Client: Which surface of the target does this nanobody cover?

Consultant: The target is the addiction module toxin RelE from Desulfovibrionaceae. The nanobody's CDR3 pairs with a strand near the target's N-terminus and reaches over to a neighbouring helix, which the framework also covers. Every structure and every effect on binding described here is a computed prediction, not a laboratory measurement.

Client: The target sequence is: MSANEQKIIWVGSSKKDLRNQPLEVVQAVGYSLHVAQQGGCPENSEAFGQGGSGVMEISVDCKTDTYRTMYVAKLTKGVYVLHSFQKKSKKGKSTPKAEIDKVKARYKEAVDYDMK

The starting nanobody is: EVQLLESGGGEVQPGGSLRLSCAASGFTVSSLDTSWYRQAPGKQREWVSTIQKSGETDYAESVKGRFTISRDNAKNTLYLQMSSLRAEDTAVYYCAAYYEIPDPEDPLVENWVFYWGQGTLVTVKP

Predicted complex (target, then binder):
């Protein structure tokens, strides 16, 4: 089981940014990434159409905040974690442009790395 | 190799108590962050509690004040003391160790590995 899992590839500061979130969020995202490593689709994820082909968004609510983690698993070297951030408003707001821009830039980095 | 073996599950009445045990081998229980997760029928696994290498503990909001995570380093065993059990606590409970193995060739790459036990069933019946 564990020997056949895809690797995690952390782009930019994505690991540090995730690790700074509440432990409940880190643990929930960690399990979701584990599902993705096995080729599955986490229940708390959905396609994120603005970051690049195959980018997925994991969403975890903790208290009054929503935490978002963007990854892509359809590349060849592993599951790339592109960005993780806190969305202060639980509902009604689109992802801020700065966060979308970061996802786009890191998606390009992931594709470049995956091609070698 | 890392192995985890849960025990202590069973049937209890609402308001009852159980203590789950997780015997670890292949690593020292205090050398990793170790956790309990649970999976109710038809649901994805959810986090319950973690005890960090440092000994610091944290809990999912739904179990705070009712569950206590601990470890016994001499027995290399992780515990979950559950009290004030409710019907919604019915699930298979898994202990887990979270393991990061950096790729020696590339600092961007690591293998995030969850080691899981096979689970122990807790049923809270009316």
């Amino acid at each position: 089981m564990s020997a056949n899992e895809q690797k995690i590839i952390w782009v930019g500061s994505s690991k540090k940014d995730l690790r700074n979130q509440p432990l409940e969020v880190v643990q929930a995202v960690g399990y979701s990434l584990h599902v993705a490593q096995q080729g599955g689709c986490p229940e708390n994820s959905e396609a994120f159409g603005q970051g690049g082909s195959g980018v997925m968004e994991i969403s975890v609510d903790c208290k009054t905040d929503t935490y978002r983690t963007m990854y892509v698993a359809k590349l060849t070297k592993g599951v790339y974690v592109l960005h993780s951030f806190q969305k202060k408003s639980k509902k009604g707001k689109s992802t801020p442009k700065a966060e979308i821009d970061k996802v786009k830039a890191r998606y390009k980095e992931a594709v470049d790395y995956d091609m070698k | 190799e890392v192995q985890l073996l849960e025990s202590g599950g069973g049937e209890v009445q609402p308001g009852g108590s159980l203590r789950l045990s997780c015997a670890a081998s292949g690593f020292t229980v205090s050398s990793l962050d170790t956790s309990w997760y649970r999976q109710a029928p038809g649901k994805q696994r959810e986090w319950v509690s973690t005890i960090q290498k440092s000994g610091e503990t944290d809990y999912a909001e739904s179990v705070k004040g009712r569950f206590t995570i601990s470890r016994d380093n001499a027995k290399n065993t992780l515990y979950l003391q559950m009290s004030s059990l409710r019907a919604e606590d019915t699930a298979v409970y898994y202990c887990a160790a979270y393991y990061e193995i950096p790729d020696p060739e590339d600092p961007l790459v690591e293998n995030w590995v969850f080691y899981w036990g096979q689970g122990t069933l807790v049923t809270v019946k009316p």

How do they meet?

Consultant: Numbering runs sequentially along each chain, with no antibody scheme. In CDR3, binder L108 and E110 make backbone hydrogen bonds with target W10 and I8, while binder W112 lies between that strand and the helix bearing target G30 and L33. The binder's framework residues Y37, R45, W47 and W116 cover target L23, E24, Q27, Y31 and H34.

Client: In the first trial, is the effect of L108M+F114W on affinity positive, negative, or null?

Consultant: Positive, by a large predicted margin, so this becomes the current lead. Both substitutions are in CDR3. M108 keeps the backbone bond to target W10 and adds packing against target I9, V11 and Y113. W114 retains target G30 and H34 and also reaches Y31. Binder E61 loses its salt bridge to target K63. Broader nonpolar contact probably explains the gain, though neither substitution can be credited alone.

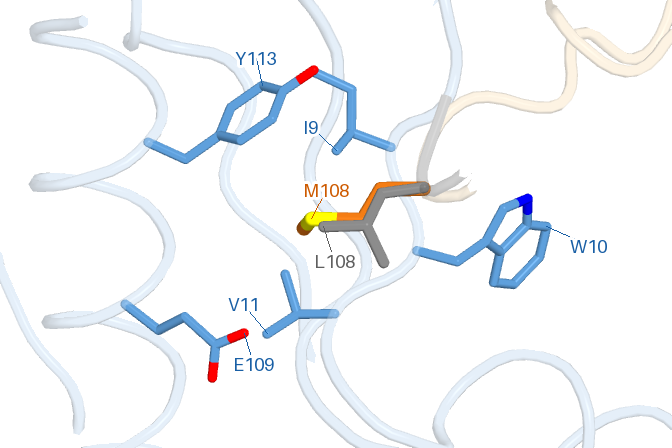
L108M, with the old side chain in gray, the new one in orange, and target residues including I9, W10, V11 and Y113 in blue. Here and below, any dashes link polar atoms that lie close in one sampled model; the discussion ignores those that don't recur across predictions.

Client: Does E100Y make this a better binder?

Consultant: Yes, it is predicted to, and it is carried forward. This CDR3 position gives up a salt bridge with target R19, and the tyrosine finds no lasting partner. Elsewhere, binder Y98 and N111 gain hydrogen bonds to target Q27 and K7, respectively, so the benefit may come indirectly from how the loop settles.

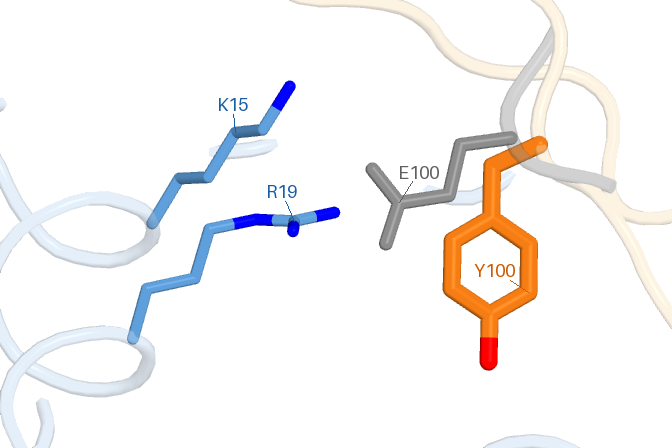
E100Y, shown with target K15 and R19.

Client: Is the Y59R+D106Y variant a poorer binder than the current lead, or a better one?

Consultant: It is predicted to be equivalent, so the lead stays. Position 59, in CDR2, has no steady contact with either side chain. In CDR3, Y106 only grazes target Y113, where the aspartate packed and hydrogen-bonded, and binder M108 loses target I9 and V11. New framework contacts with target L23, E24 and Q27 may compensate.

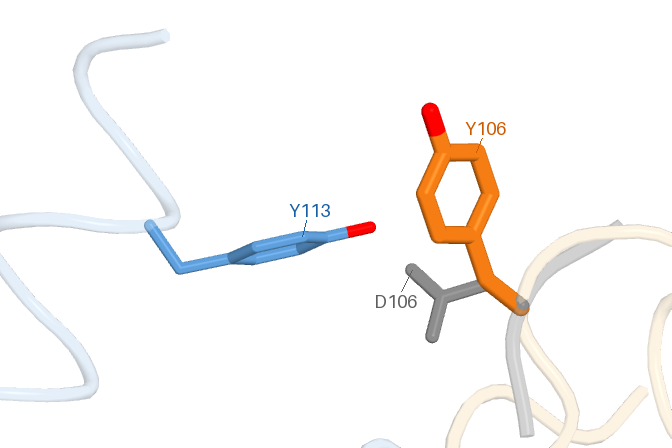
D106Y, shown with target Y113.

Client: Relative to the current lead, is E110V+N111W tighter or looser?

Consultant: Far looser in the prediction, and it is dropped. In CDR3, V110 keeps the backbone bond to target I8 and still touches W10, but loses glutamate's hydrogen bond to W10 and salt bridge with target K15. W111 trades a hydrogen bond to target K7 for packing against M1, Q6 and K7. The missing carboxylate is a plausible cause, but this trial cannot separate the two substitutions.

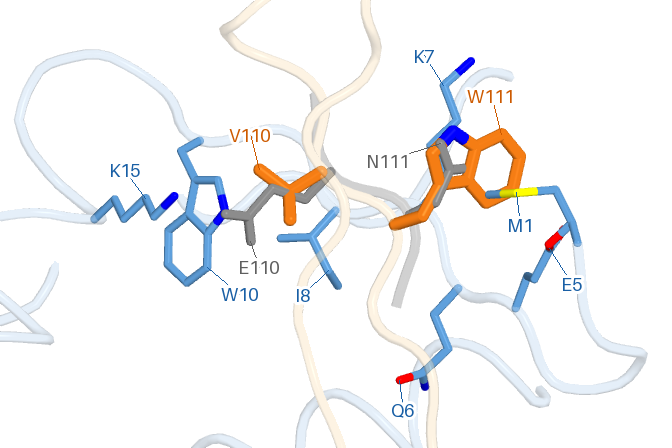
E110V+N111W, with target residues including M1, K7, I8, W10 and K15.

Client: Which direction does binding move with S35Y?

Consultant: Nowhere; predicted binding stays flat, and the lead keeps its serine. Either side chain at this CDR1 position merely brushes target Q27, so the ring finds little to rest against. Framework contacts appear with target L23, E24 and S32, without evident benefit.

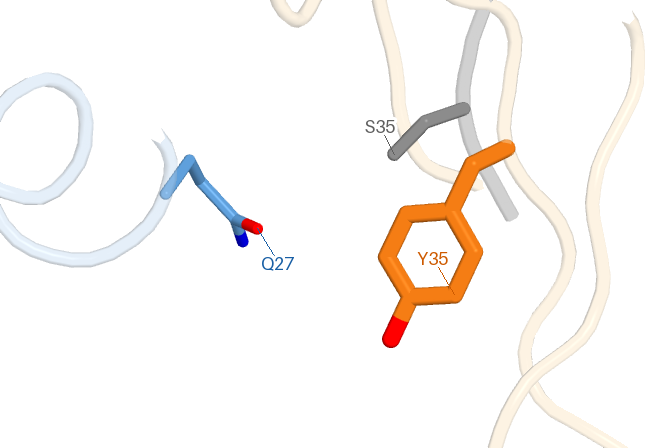
S35Y, shown with target Q27.

Client: Does V109N leave binding unchanged?

Consultant: No, predicted binding goes down sharply, so valine stays. It rests against target K7 and I9, whereas asparagine at this CDR3 position only skims target I8, I9 and Y113. The neighbouring binder residues E110 and N111 also lose their hydrogen bonds to target W10 and K7. A polar amide probably suits this patch of side-chain carbons poorly.

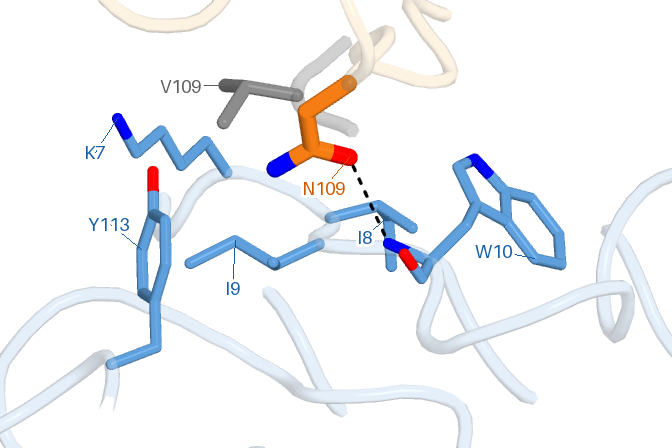
V109N, shown with target K7, I8, I9, W10 and Y113.

Client: Is the effect of W112F on affinity positive, negative, or null?

Consultant: Negative, as modelled, and the lead is unchanged. This CDR3 tryptophan spans target I8 and W10 on the strand and G30, L33 and Q37 on the helix. Phenylalanine no longer reaches W10 or L33, which suggests that the smaller ring underfills the space.

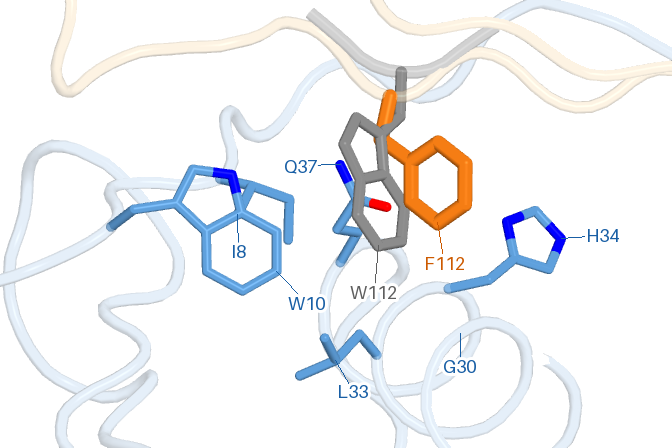
W112F, shown with target I8, W10, G30, L33, H34 and Q37.

Client: Does E110R make the nanobody a better binder?

Consultant: No, it is predicted to make a far worse one, and it is set aside. Arginine keeps the backbone pairing with target I8 and still lies against target K15, but the salt bridge is gone and two positive charges now sit together. With only one substitution made, this points more directly to a preference for an acid here.

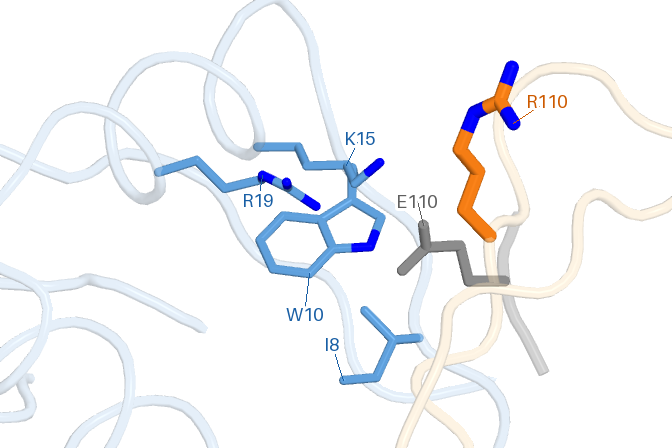
E110R, shown with target I8, W10, K15 and R19.

Client: Is the M108K+N111R variant a poorer binder than the current lead, or a better one?

Consultant: It is a better binder by prediction, and becomes the current lead. K108 keeps the backbone bond to target W10 and the packing against I9 and Y113, while exchanging target V11 for packing against W10. Lysine's long carbon stem can serve much as methionine does. R111 touches target M1 in place of the hydrogen bond to K7. The framework also gains contacts with target L23, E24 and Q27. Which substitution drives the gain is unresolved.

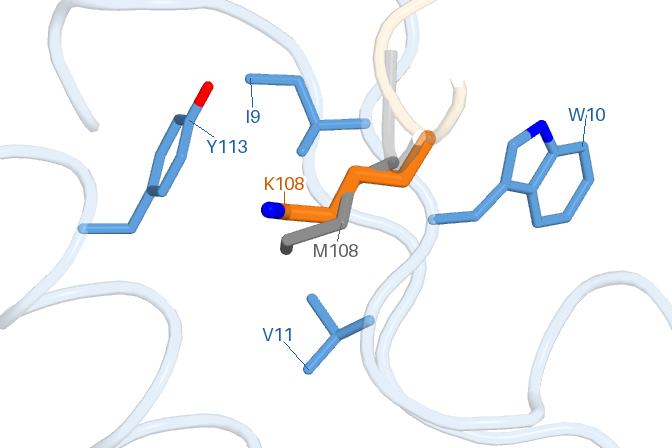
M108K, shown with target I9, W10, V11 and Y113.

Client: Against that lead, is D58V tighter or looser?

Consultant: Neither; computed affinity about matches the lead, which stands. Both side chains at this CDR2 position lean on target L23. Valine might seem the more natural partner for leucine, but it reaches nothing new, and framework hydrogen bonds to target E24 and Q27 drop out.

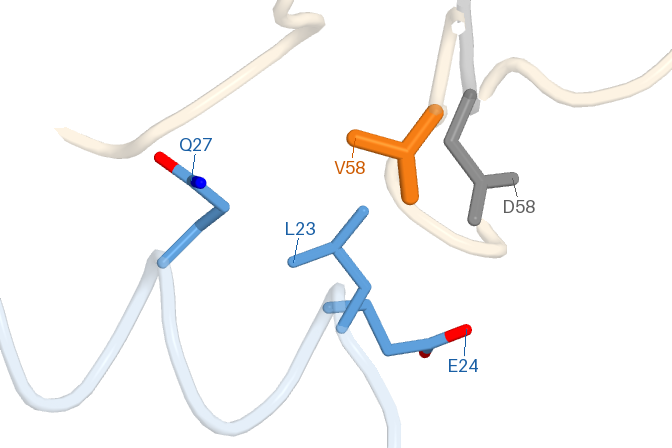
D58V, shown with target L23, E24 and Q27.

Client: Which way does binding move with W112P+W114F?

Consultant: Steeply downward in the prediction, so both tryptophans stay. P112 touches only target Q6 and Q37, abandoning I8, W10, G30, L33 and H34. F114 still meets target H34, as the tryptophan did. The vacated space at binder position 112 is the likelier cause, and proline may also constrain the loop, but neither substitution is isolated.

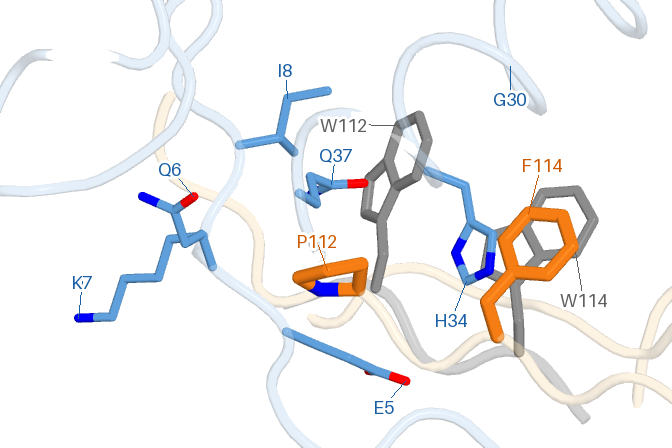
W112P+W114F, with target residues including Q6, I8, G30, H34 and Q37.

Client: Does D106V+W112Q leave binding unchanged?

Consultant: No, modelled binding falls a long way, and the pair is discarded. V106 cannot make aspartate's hydrogen bond to target Y113. Q112 touches target I8 and hydrogen-bonds to Q37, but loses W10, G30, L33 and H34. A polar bond seems a poor replacement for a broad ring, although both substitutions may contribute.

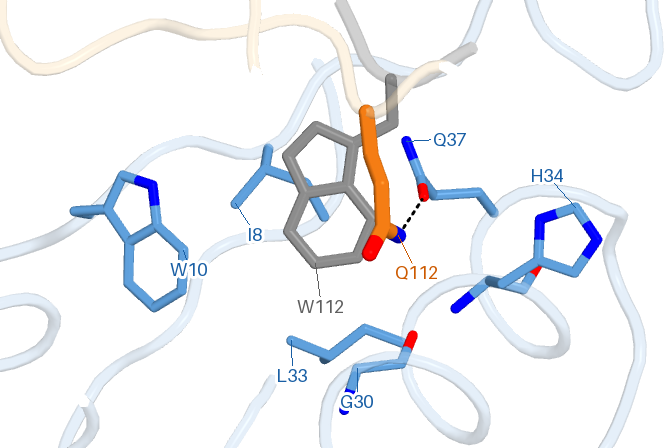
W112Q, shown with target I8, W10, G30, L33, H34 and Q37.

Client: Is the effect of K108R+W112S positive, negative, or null?

Consultant: Strongly negative for predicted affinity, so the lead holds. R108 keeps the backbone bond to target W10 and contact with Y113, but stops packing against I9 and W10. S112 offers only a hydrogen bond to target Q37. The loss may be shared, though it fits the other trials that shrink binder W112.

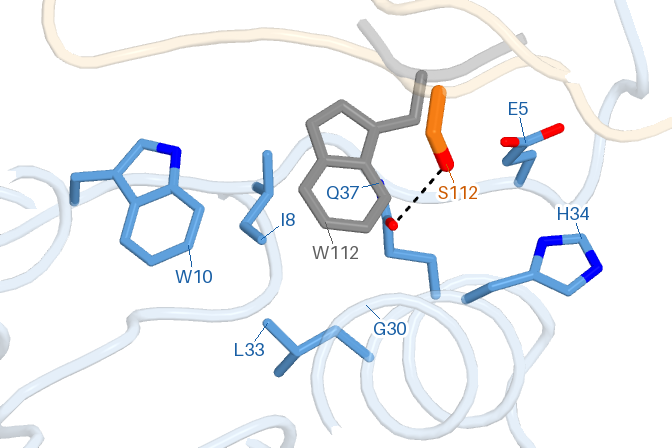
W112S, with target residues including I8, W10, L33, H34 and Q37.

Client: Does V109K make this a better binder?

Consultant: No, a far worse one is predicted, and it is not kept. The variant cannot be placed reliably on the target, so its contacts are unknown. Where valine sits against target K7 and I9, lysine would bring extra length and a like charge near K7, but that explanation is only an inference.

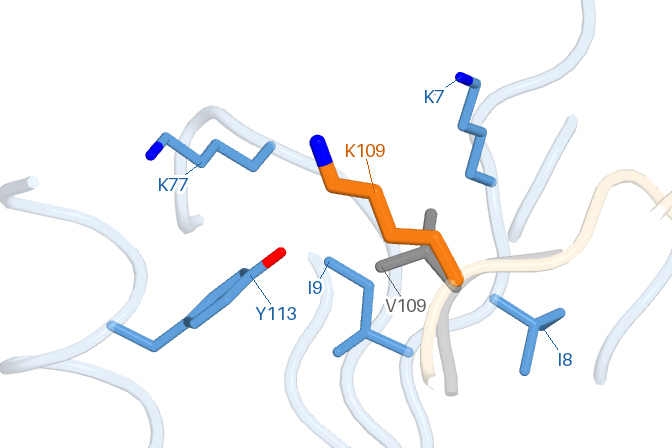
V109K, shown with target K7, I8, I9, K77 and Y113.

Client: Is the S35K+Y98H variant poorer than the current lead, or better?

Consultant: It is expected to bind about equally, and the lead remains. K35 in CDR1 gains a hydrogen bond to target Q27, while H98 in CDR3 loses the one tyrosine made there. Binder Y37 also lets go of Q27, and binder W114 gains a hydrogen bond to target H34. These exchanges may roughly cancel.

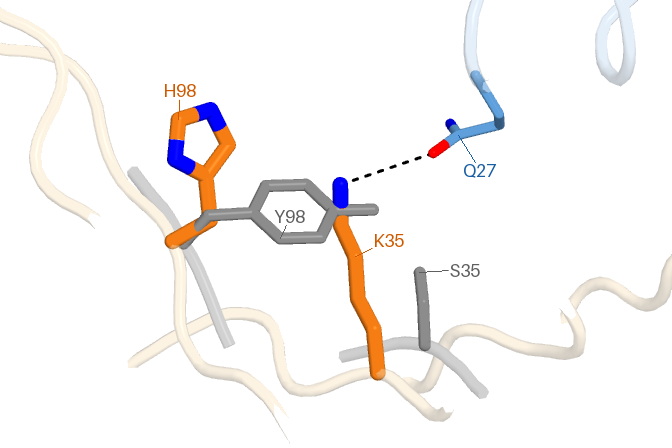
S35K+Y98H, shown with target Q27.

Client: Is T50H+E110Q tighter or looser than the current lead?

Consultant: Much looser, as computed, and it is dropped. In the lead, T50 in CDR2 hardly reaches target Q27, while binder E110 bonds with target I8, W10 and K15. No dependable arrangement emerges for the variant, so new contacts cannot explain the result. Glutamine cannot form the salt bridge, which fits the other losses at position 110, but the histidine may also matter.

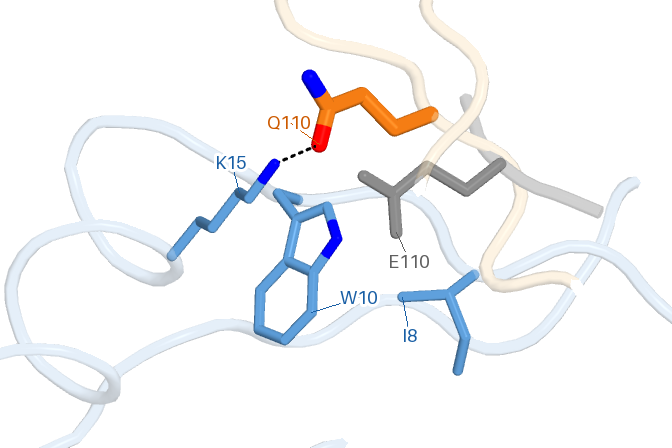
E110Q, shown with target I8, W10 and K15.

Client: Which direction does binding move with V109T?

Consultant: Downward, by a large predicted margin, so valine is retained. Threonine has nearly the same shape and still meets target K7 and I9. Binder K108 loses its packing against target W10, but the contacts hardly account for such a drop. Burying a hydroxyl in place of a methyl may be costly, consistent with the results for asparagine and lysine.

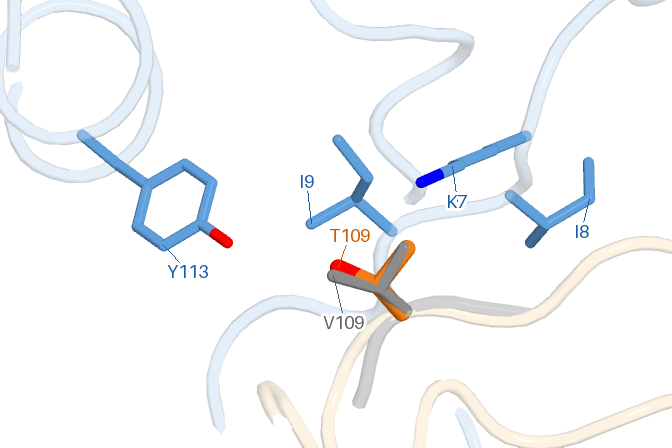
V109T, shown with target K7, I8, I9 and Y113.

Client: Does K108L+W114F leave binding unchanged?

Consultant: No, predicted binding goes down greatly, and the lead stays. Both substitutions restore starting residues. L108 keeps the backbone bond to target W10 but loses the packing against I9, W10 and Y113. F114 still touches target H34, yet binder W116 loses its hydrogen bond there and binder W112 loses target Q37. This mirrors the first trial, again without separating the two positions.

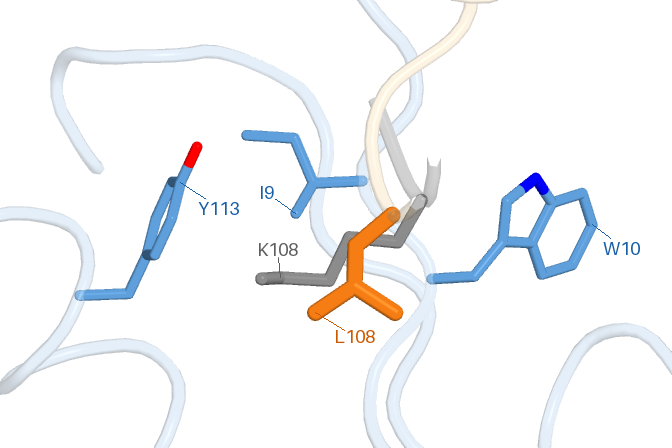
K108L, shown with target I9, W10 and Y113.

Client: Which design is best overall?

Consultant: The lead from the ninth trial, which carries E100Y+L108K+N111R+F114W relative to the start. It is predicted to bind far better than the starting nanobody, and its interface is modelled with confidence.

Its sequence is: EVQLLESGGGEVQPGGSLRLSCAASGFTVSSLDTSWYRQAPGKQREWVSTIQKSGETDYAESVKGRFTISRDNAKNTLYLQMSSLRAEDTAVYYCAAYYYIPDPEDPKVERWVWYWGQGTLVTVKP

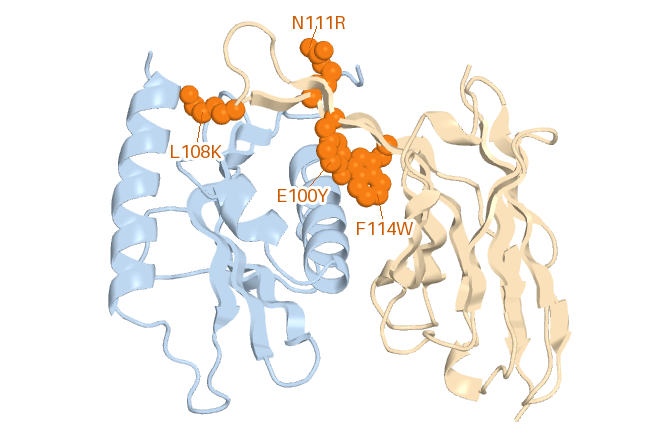
The whole final complex, with the target in pale blue, the binder in pale orange, and the side chains that differ from the start as orange spheres.

Client: What does this target want from a binder?

Consultant: The predictions favor a CDR3 that pairs its backbone with target I8 and W10 and presents three particular side chains. Binder position 109 does best with a compact, nonpolar valine against target K7 and I9. Position 110 does best with glutamate, bonding to target W10 and K15. Position 112 does best with tryptophan, bridging the target's strand and helix.

They also favor a long, unbranched methionine or lysine at binder position 108 together with tryptophan at 114, beside target H34. Tyrosine is preferred to glutamate at binder position 100, while arginine at 111 is supported only in combination with K108. Binder Y37, R45, W47 and W116 cover the helix in the models, though no trial varies them, and the substitutions tried at binder positions 35, 58, 59 and 98 make little net difference.

What the predictions disfavor in the binder is a polar or charged residue at 109, even one shaped like valine, loss or reversal of the negative charge at 110, a smaller side chain at 112, and a joint return to leucine at 108 and phenylalanine at 114.